Client: The target is head decoration protein D: MKTEFSVLNISAGSEPLPTMTGHIAAGQGQLAARTPLMLGADASAGKLVKWDGTAGTAVTMTVGAVDATTAKTAPVHKSGCINAAAVAWPETVLTMEAKRAGFLGSPISIEEVK

The starting antibody Fv, numbered sequentially along each chain, is: VH: QVQLQESGPGLVKPSETLSLTCTVSGFSLSNYQSHWVRQAPGKGLEWLGVIFLRGNTHYNTPFTSRLTISVDTSKNQFSLKLSSVTAADTAVYYCAREERAGADHWGQGTLVTVSS VL: EIVLTQSPDFQSVTPKEKVTITCRASQSVGTNLHWYQQKPDQSPKLLIKHASTLQSGIPSRFSGSGSGTDFTLTINSLEAEDAATYYCQQDKLLPLTFGQGTKLEIK

Here is the predicted structure of the unmutated complex.
């Protein structure tokens, strides 16, 4: 069982957080570490864009900070249980209910660490 | 071109199970969230539930014990089963897809009447 | 559950005039608010997504504004074909919810 210091720990579970390569669309600007991402549409089809708060559509998040003013390839989280306090949520996403709802369609889960 | 089409019996007896299929073309179900929405005659739209990309579901609260949504990507189909129906379940049933925000494509709807 | 309340329920309007429909959410939905048009015996059609983004193929006389709890759909110069019922819908939280609808008729 893992004891967690919420300020420094990105994991909310006992397992490692696997990563994969993400292809992030241009025009996303500066992305902080652990910024939620969703699938792009139209010109961004097949690429990742900033998550807009829509329930069920967050699919991953950045591992580290990424300057996606232009299109970038960068590490993203593949799966796992991530500490909500470590995530760079959009300003309009304030409740744990909305945070969990965003990732309900993905292999990532979001929890508070006590 | 993107199309969705509902199919199934238009008449269902009380206490039985309403079963509908949505057949899609022009896109892959594995890339979109799939929704069921219904509309009782003369009434507004009522969201029933969703099946997410990962294959898990979420149902509107009144339906959690009676509703099943499933998908068969190899047949380009997703389906709705609503058990123990009553006259209150009489409605036009729509399937719809969601790319990212809002349901951008809908089936034409199918009227299901629950009657003895 | 987020309740969406539209105003008015019904409006009879003259062609070429400006029409405003409002939607109020029982709690903040940010900009996760969408507008649909439904003509008689047809399926709903997405008009506006994310409060203000016009869906492809929708005439520019339609526009949307607002954030948080208060949202507005505007038709700047009403056409006869715009006679329909309009719904707002939020997807910030599950369950997804619709407003009760606003029916527009042409005088």

Consultant: All structures and binding changes here are computed predictions, not measurements.

Client: Is the VH F52→N/VL K92→V variant a stronger or weaker binder than the start?

Consultant: Weaker, by prediction. VH F52 in CDR-H2 rests against target G56, L104 and G105, while VL K92 in CDR-L3 hydrogen-bonds to the backbone of target T92 and touches V93. Asparagine gives up the ring and valine the hydrogen-bond donor. Either loss could matter, but the variant has no reliable pose. The start remains the baseline.

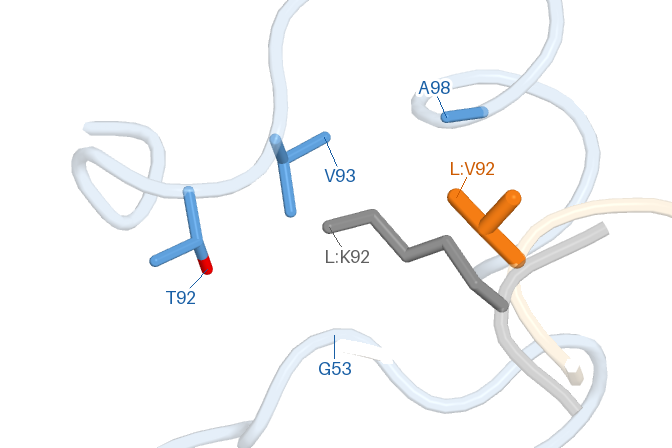
VL K92→V, with the old side chain gray, the new one orange, and target G53, T92, V93 and A98 blue. In every panel, a dashed line is a polar contact in that particular model; the text goes by what most predictions agree on, which may be fewer bonds.

Client: Could VH F52→W/VL D91→E give the binder a tighter hold?

Consultant: No, a looser predicted hold. VL D91 in CDR-L3 lies against target T54 and shares a backbone-to-backbone hydrogen bond with target A55. Both substitutions keep the chemistry but add size, so crowding is plausible, though the new contacts are uncertain.

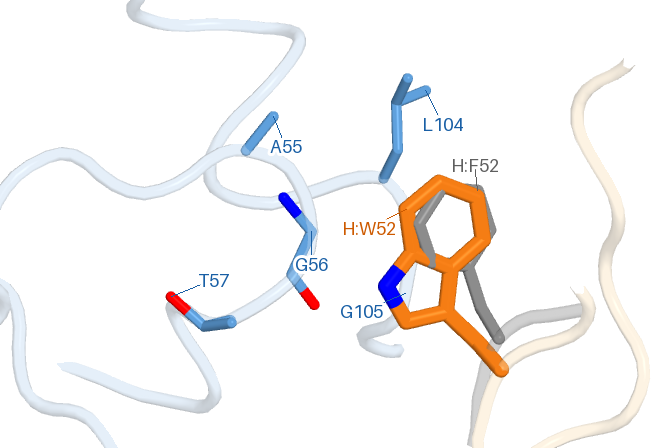
VH F52→W, overlaid on the baseline pose near target G56, L104 and G105.

Client: Pick the word for binding with VH Q33→Y/VL D91→G: stronger or weaker?

Consultant: Weaker, as modelled. VH Q33 in CDR-H1 only grazes target A55, G56 and T57, and tyrosine may be too bulky there. Glycine at VL 91 removes the side chain beside target T54 and may loosen the binder's loop. Without a dependable pose, both remain guesses.

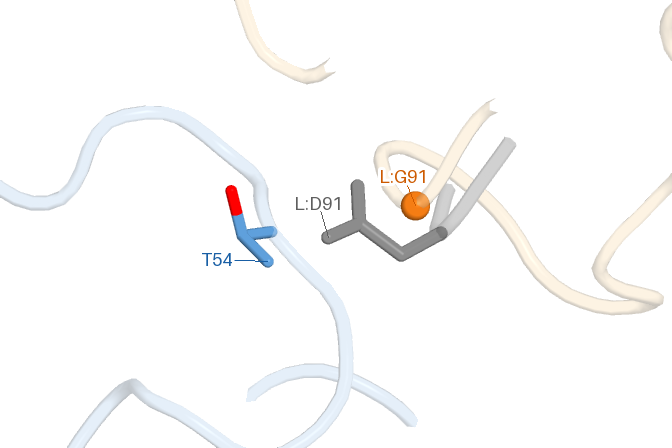
VL D91→G beside target T54.

Client: Suppose VH F52→V/VH E99→F were present. Would this be a poorer binder?

Consultant: Yes, a poorer one is predicted. VH E99 in CDR-H3 sits against target A41, and phenylalanine puts a large ring by that loop, while valine shrinks VH 52. The variant cannot be placed with confidence, and the trial does not separate the two effects.

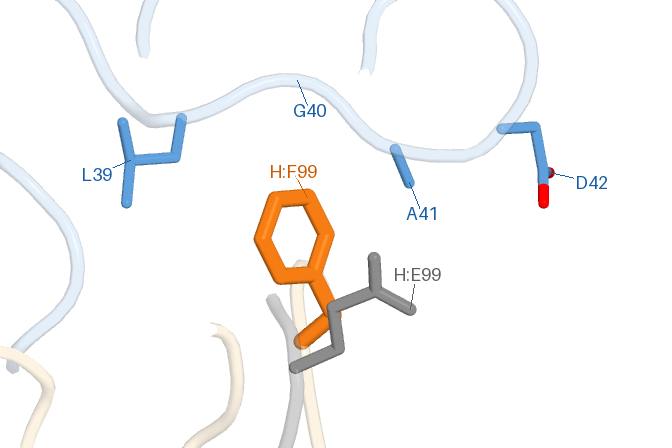
VH E99→F beside target L39, G40, A41 and D42.

Client: Does VL L93→W reduce how well the binder holds on?

Consultant: Yes, the computed hold is reduced. VL L93 in CDR-L3 leans on E97 and A98 in a target helix. Tryptophan's contacts are unresolved, but its rigid double ring may fit that surface less well than leucine.

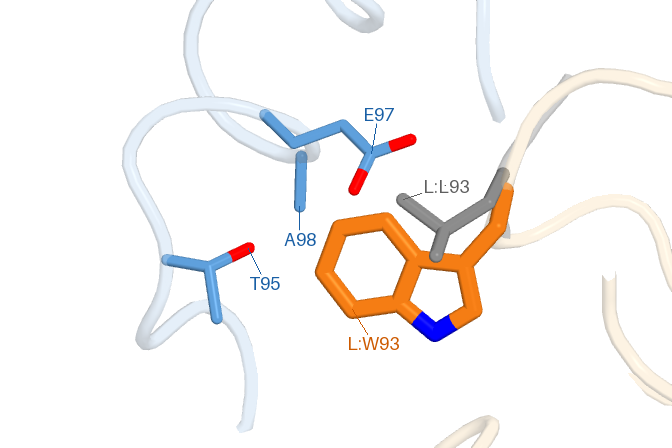
VL L93→W, overlaid on the baseline pose near target T95, E97 and A98.

Client: Describe how the VL L94→F variant binds compared with the baseline.

Consultant: It is predicted to bind far more tightly. Leucine at this CDR-L3 position contacts target A55, whereas phenylalanine also reaches G56 and L104. VH H58 gains a contact with target L104 too. The ring probably fills space between the target's loop and helix, burying more nonpolar surface. This variant becomes the baseline.

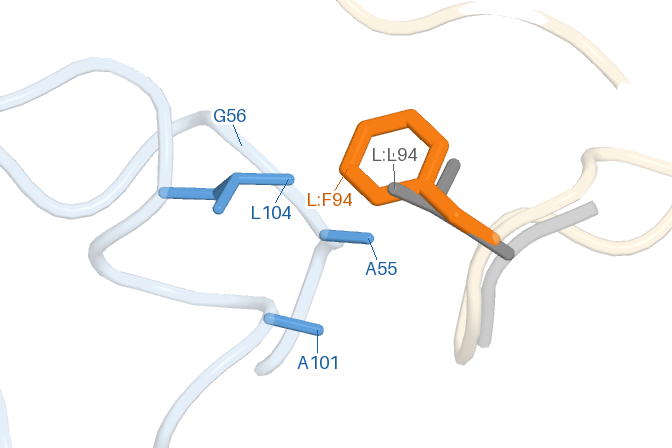
VL L94→F among target A55, G56, A101 and L104.

Client: Is the VL N32→L variant stronger or weaker than that baseline?

Consultant: Much weaker, by prediction. VL N32 in CDR-L1 hydrogen-bonds to target T54 and the backbone of target D52. Leucine's side chain can make neither bond, and in this background apparently nothing makes up for them. No trustworthy pose emerges.

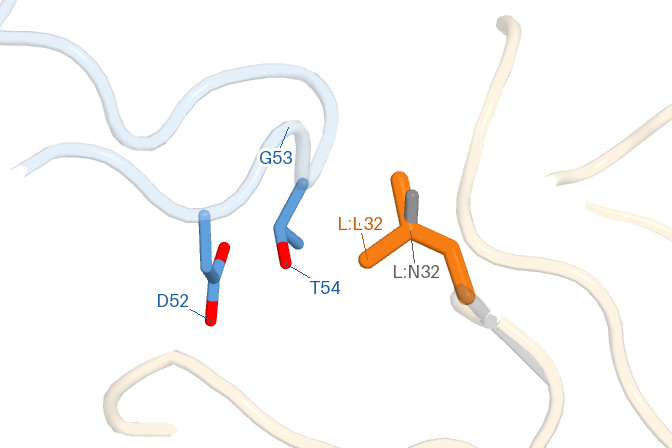
VL N32→L, overlaid on the baseline pose near target D52, G53 and T54.

Client: Could VL N32→I/VL L93→I tighten the hold?

Consultant: No, the modelled hold is far looser. Isoleucine also lacks the hydrogen-bonding amide of VL N32, and at VL 93 it moves the branch nearer the backbone, perhaps spoiling the fit against target E97 and A98. The pose is uncertain, and either substitution could contribute.

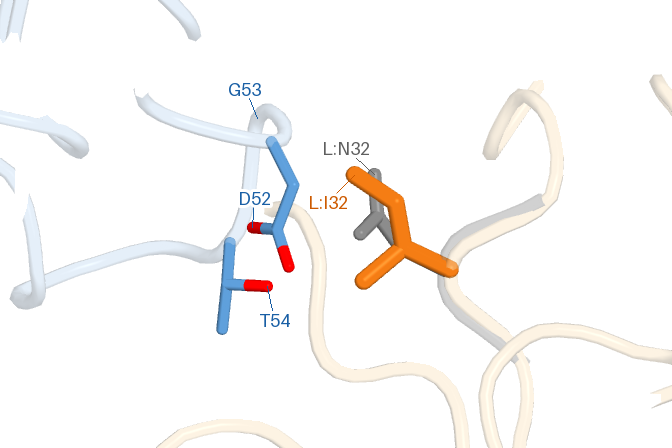
VL N32→I, overlaid on the baseline pose near target D52, G53 and T54.

Client: Which word fits binding with VH Q33→N/VH R54→N: stronger or weaker?

Consultant: Stronger, in the prediction. Where VH Q33 only brushes the target, the shorter asparagine hydrogen-bonds to the backbone of target G56. In CDR-H2, VH R54 lies along target G105, S106 and P107 and bonds to the S106 backbone; asparagine instead touches G105 and bonds to its backbone. Short amides seem to suit these glycines, whose backbones are accessible, though neither substitution earns the credit alone. Both are carried forward.

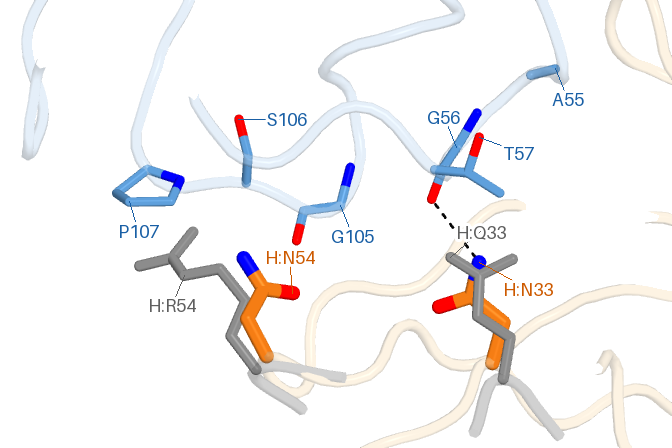
VH R54→N and VH Q33→N with target G56, G105, S106 and P107.

Client: Suppose VH E98→Q/VL N32→L were present. Would the binder become poorer?

Consultant: No, it is predicted to become better. VL L32 trades the hydrogen bonds to target D52 and T54 for packing against G53 and T54, and VL K92 loses its bond to target T92. VH 98 in CDR-H3 only skims target T54, A55 and T57, before and after.

These contacts do not explain the gain. Removing a charge at the interface may help, but the baseline also differs from the one in which VL N32→L alone fares badly. The pair joins the baseline together.

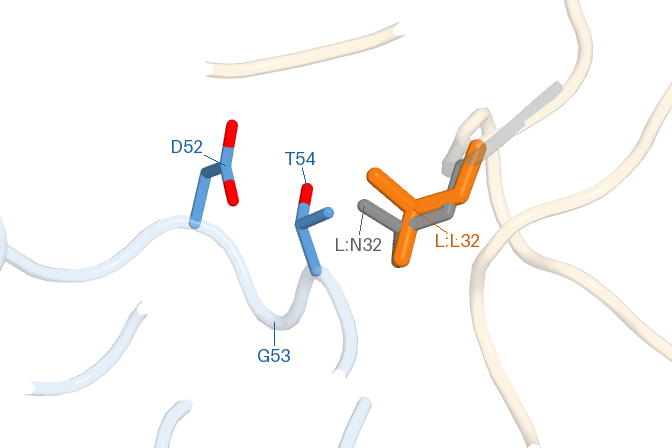
VL N32→L beside target D52, G53 and T54.

Client: Does VL F94→W reduce the hold on the target?

Consultant: No, the expected hold is about the same. Tryptophan keeps the contacts with target A55 and L104, exchanges G56 for A101, and hydrogen-bonds to the A101 backbone. Meanwhile, VH N54 loses its packing against target G105. Gains and losses may cancel, and the baseline keeps phenylalanine.

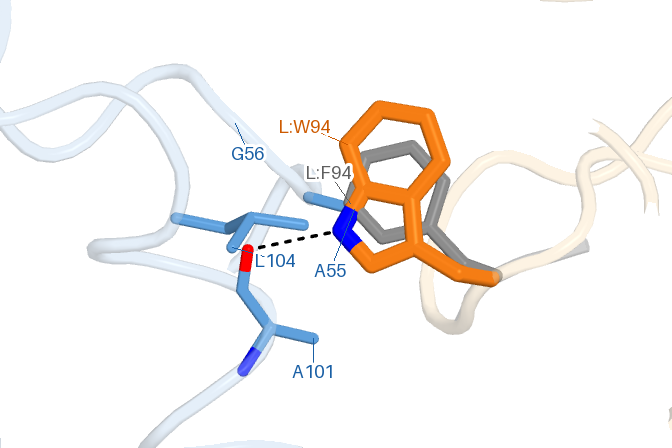
VL F94→W among target A55, G56, A101 and L104.

Client: How does the VH F52→I/VL L93→D variant bind compared with the baseline?

Consultant: Far more weakly, as computed, and with no reliable pose. Isoleucine removes the ring lying on target G56, L104 and G105. Aspartate replaces a nonpolar contact with a negative charge near target E97, which may repel it. Either or both could be responsible.

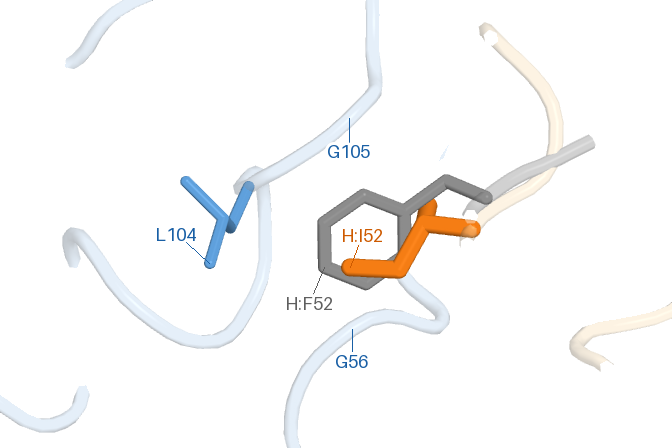
VH F52→I beside target G56, L104 and G105.

Client: Is the VH N31→H/VH F52→V variant a stronger or weaker binder?

Consultant: A much weaker one, by prediction. VH 31 in CDR-H1 hardly reaches target L39 with either side chain. Valine at VH 52 still meets target L104 and G105 but loses G56. VH H58 also comes off target L104, and VL L32 off target T54, although VH N56 gains packing against target L104 and VL K92 regains its bond to target T92. The missing ring is the likelier cause, but the trial does not isolate it.

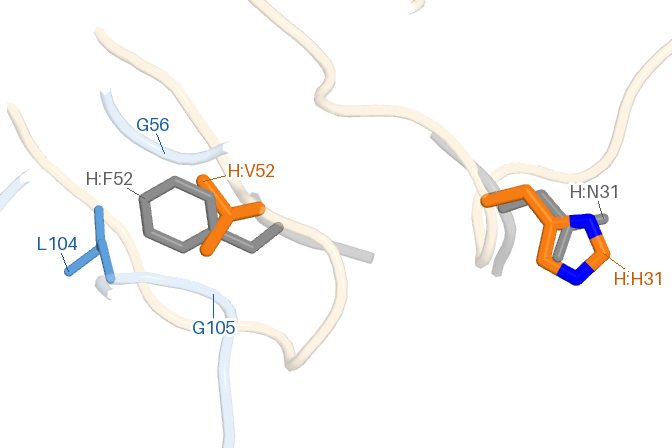
VH F52→V and VH N31→H, with target G56, L104 and G105.

Client: Could VH N33→T give a tighter hold?

Consultant: No, a looser one is predicted. Asparagine's hydrogen bond to the backbone of target G56 disappears, leaving only a glancing contact. Threonine is polar too, but probably too short. Since glutamine also misses this bond, reach and geometry seem to matter.

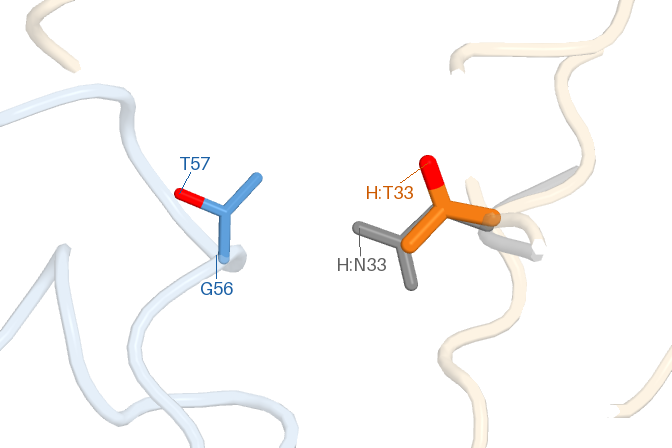
VH N33→T beside target G56 and T57.

Client: Pick the word for binding with VL K92→I: stronger or weaker?

Consultant: Neither; predicted binding is about equal. In this baseline, lysine only grazes target G53, A55, T92, A98 and A101, and isoleucine does likewise, so the charge seems dispensable. VL L32 loses its contact with target T54 at no evident cost. The baseline keeps lysine.

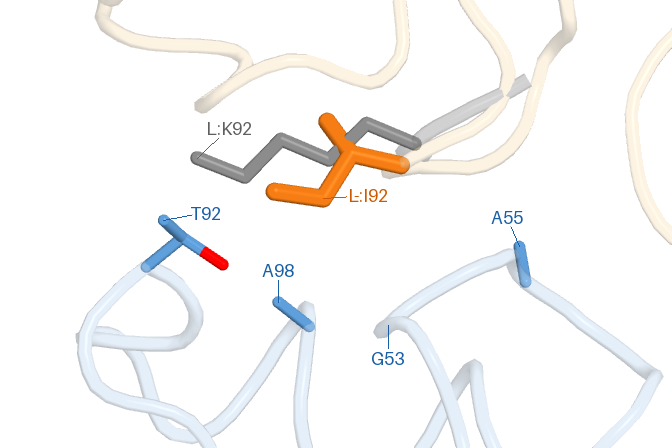
VL K92→I near target G53, A55, T92 and A98.

Client: Which design is best overall?

Consultant: The one carrying VH Q33→N/VH R54→N/VH E98→Q/VL N32→L/VL L94→F. It has a confidently modelled interface and is predicted to bind far better than the start: VH: QVQLQESGPGLVKPSETLSLTCTVSGFSLSNYNSHWVRQAPGKGLEWLGVIFLNGNTHYNTPFTSRLTISVDTSKNQFSLKLSSVTAADTAVYYCARQERAGADHWGQGTLVTVSS VL: EIVLTQSPDFQSVTPKEKVTITCRASQSVGTLLHWYQQKPDQSPKLLIKHASTLQSGIPSRFSGSGSGTDFTLTINSLEAEDAATYYCQQDKLFPLTFGQGTKLEIK

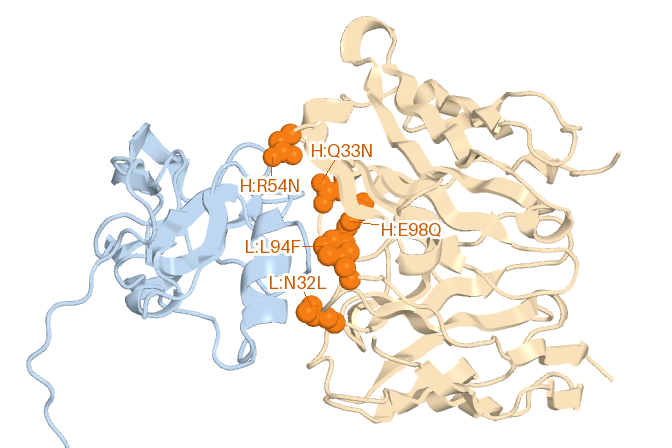
The final complex, with the target pale blue, the binder pale orange, and side chains that differ from the start as orange spheres.

Client: What does this target want from a binder?

Consultant: The predictions favor aromatic rings bridging the target's A55–G56 loop and L104. The clearest case is VL 94, where phenylalanine far outdoes leucine and tryptophan does about as well. Phenylalanine also appears preferred at VH 52: every replacement fares worse, though always alongside another substitution.

Around those rings, they favor asparagines bonding to target backbone: VH N33 to G56, VH N54 to G105 and VH N56 to L104. VH H58 adds packing against target L104, VH E99 and R100 cover the area around target A41, and VL H50 and D91 engage target D52 and T54–A55. Leucine suits VL 93, while VL 92 accepts lysine or isoleucine.

They disfavor threonine at VH 33 and tryptophan at VL 93 and, less certainly, other replacements of VL L93 or D91. Leucine at VL 32 is favored only in the company of VH N33, N54 and Q98; without them, the predictions prefer asparagine and its hydrogen bonds.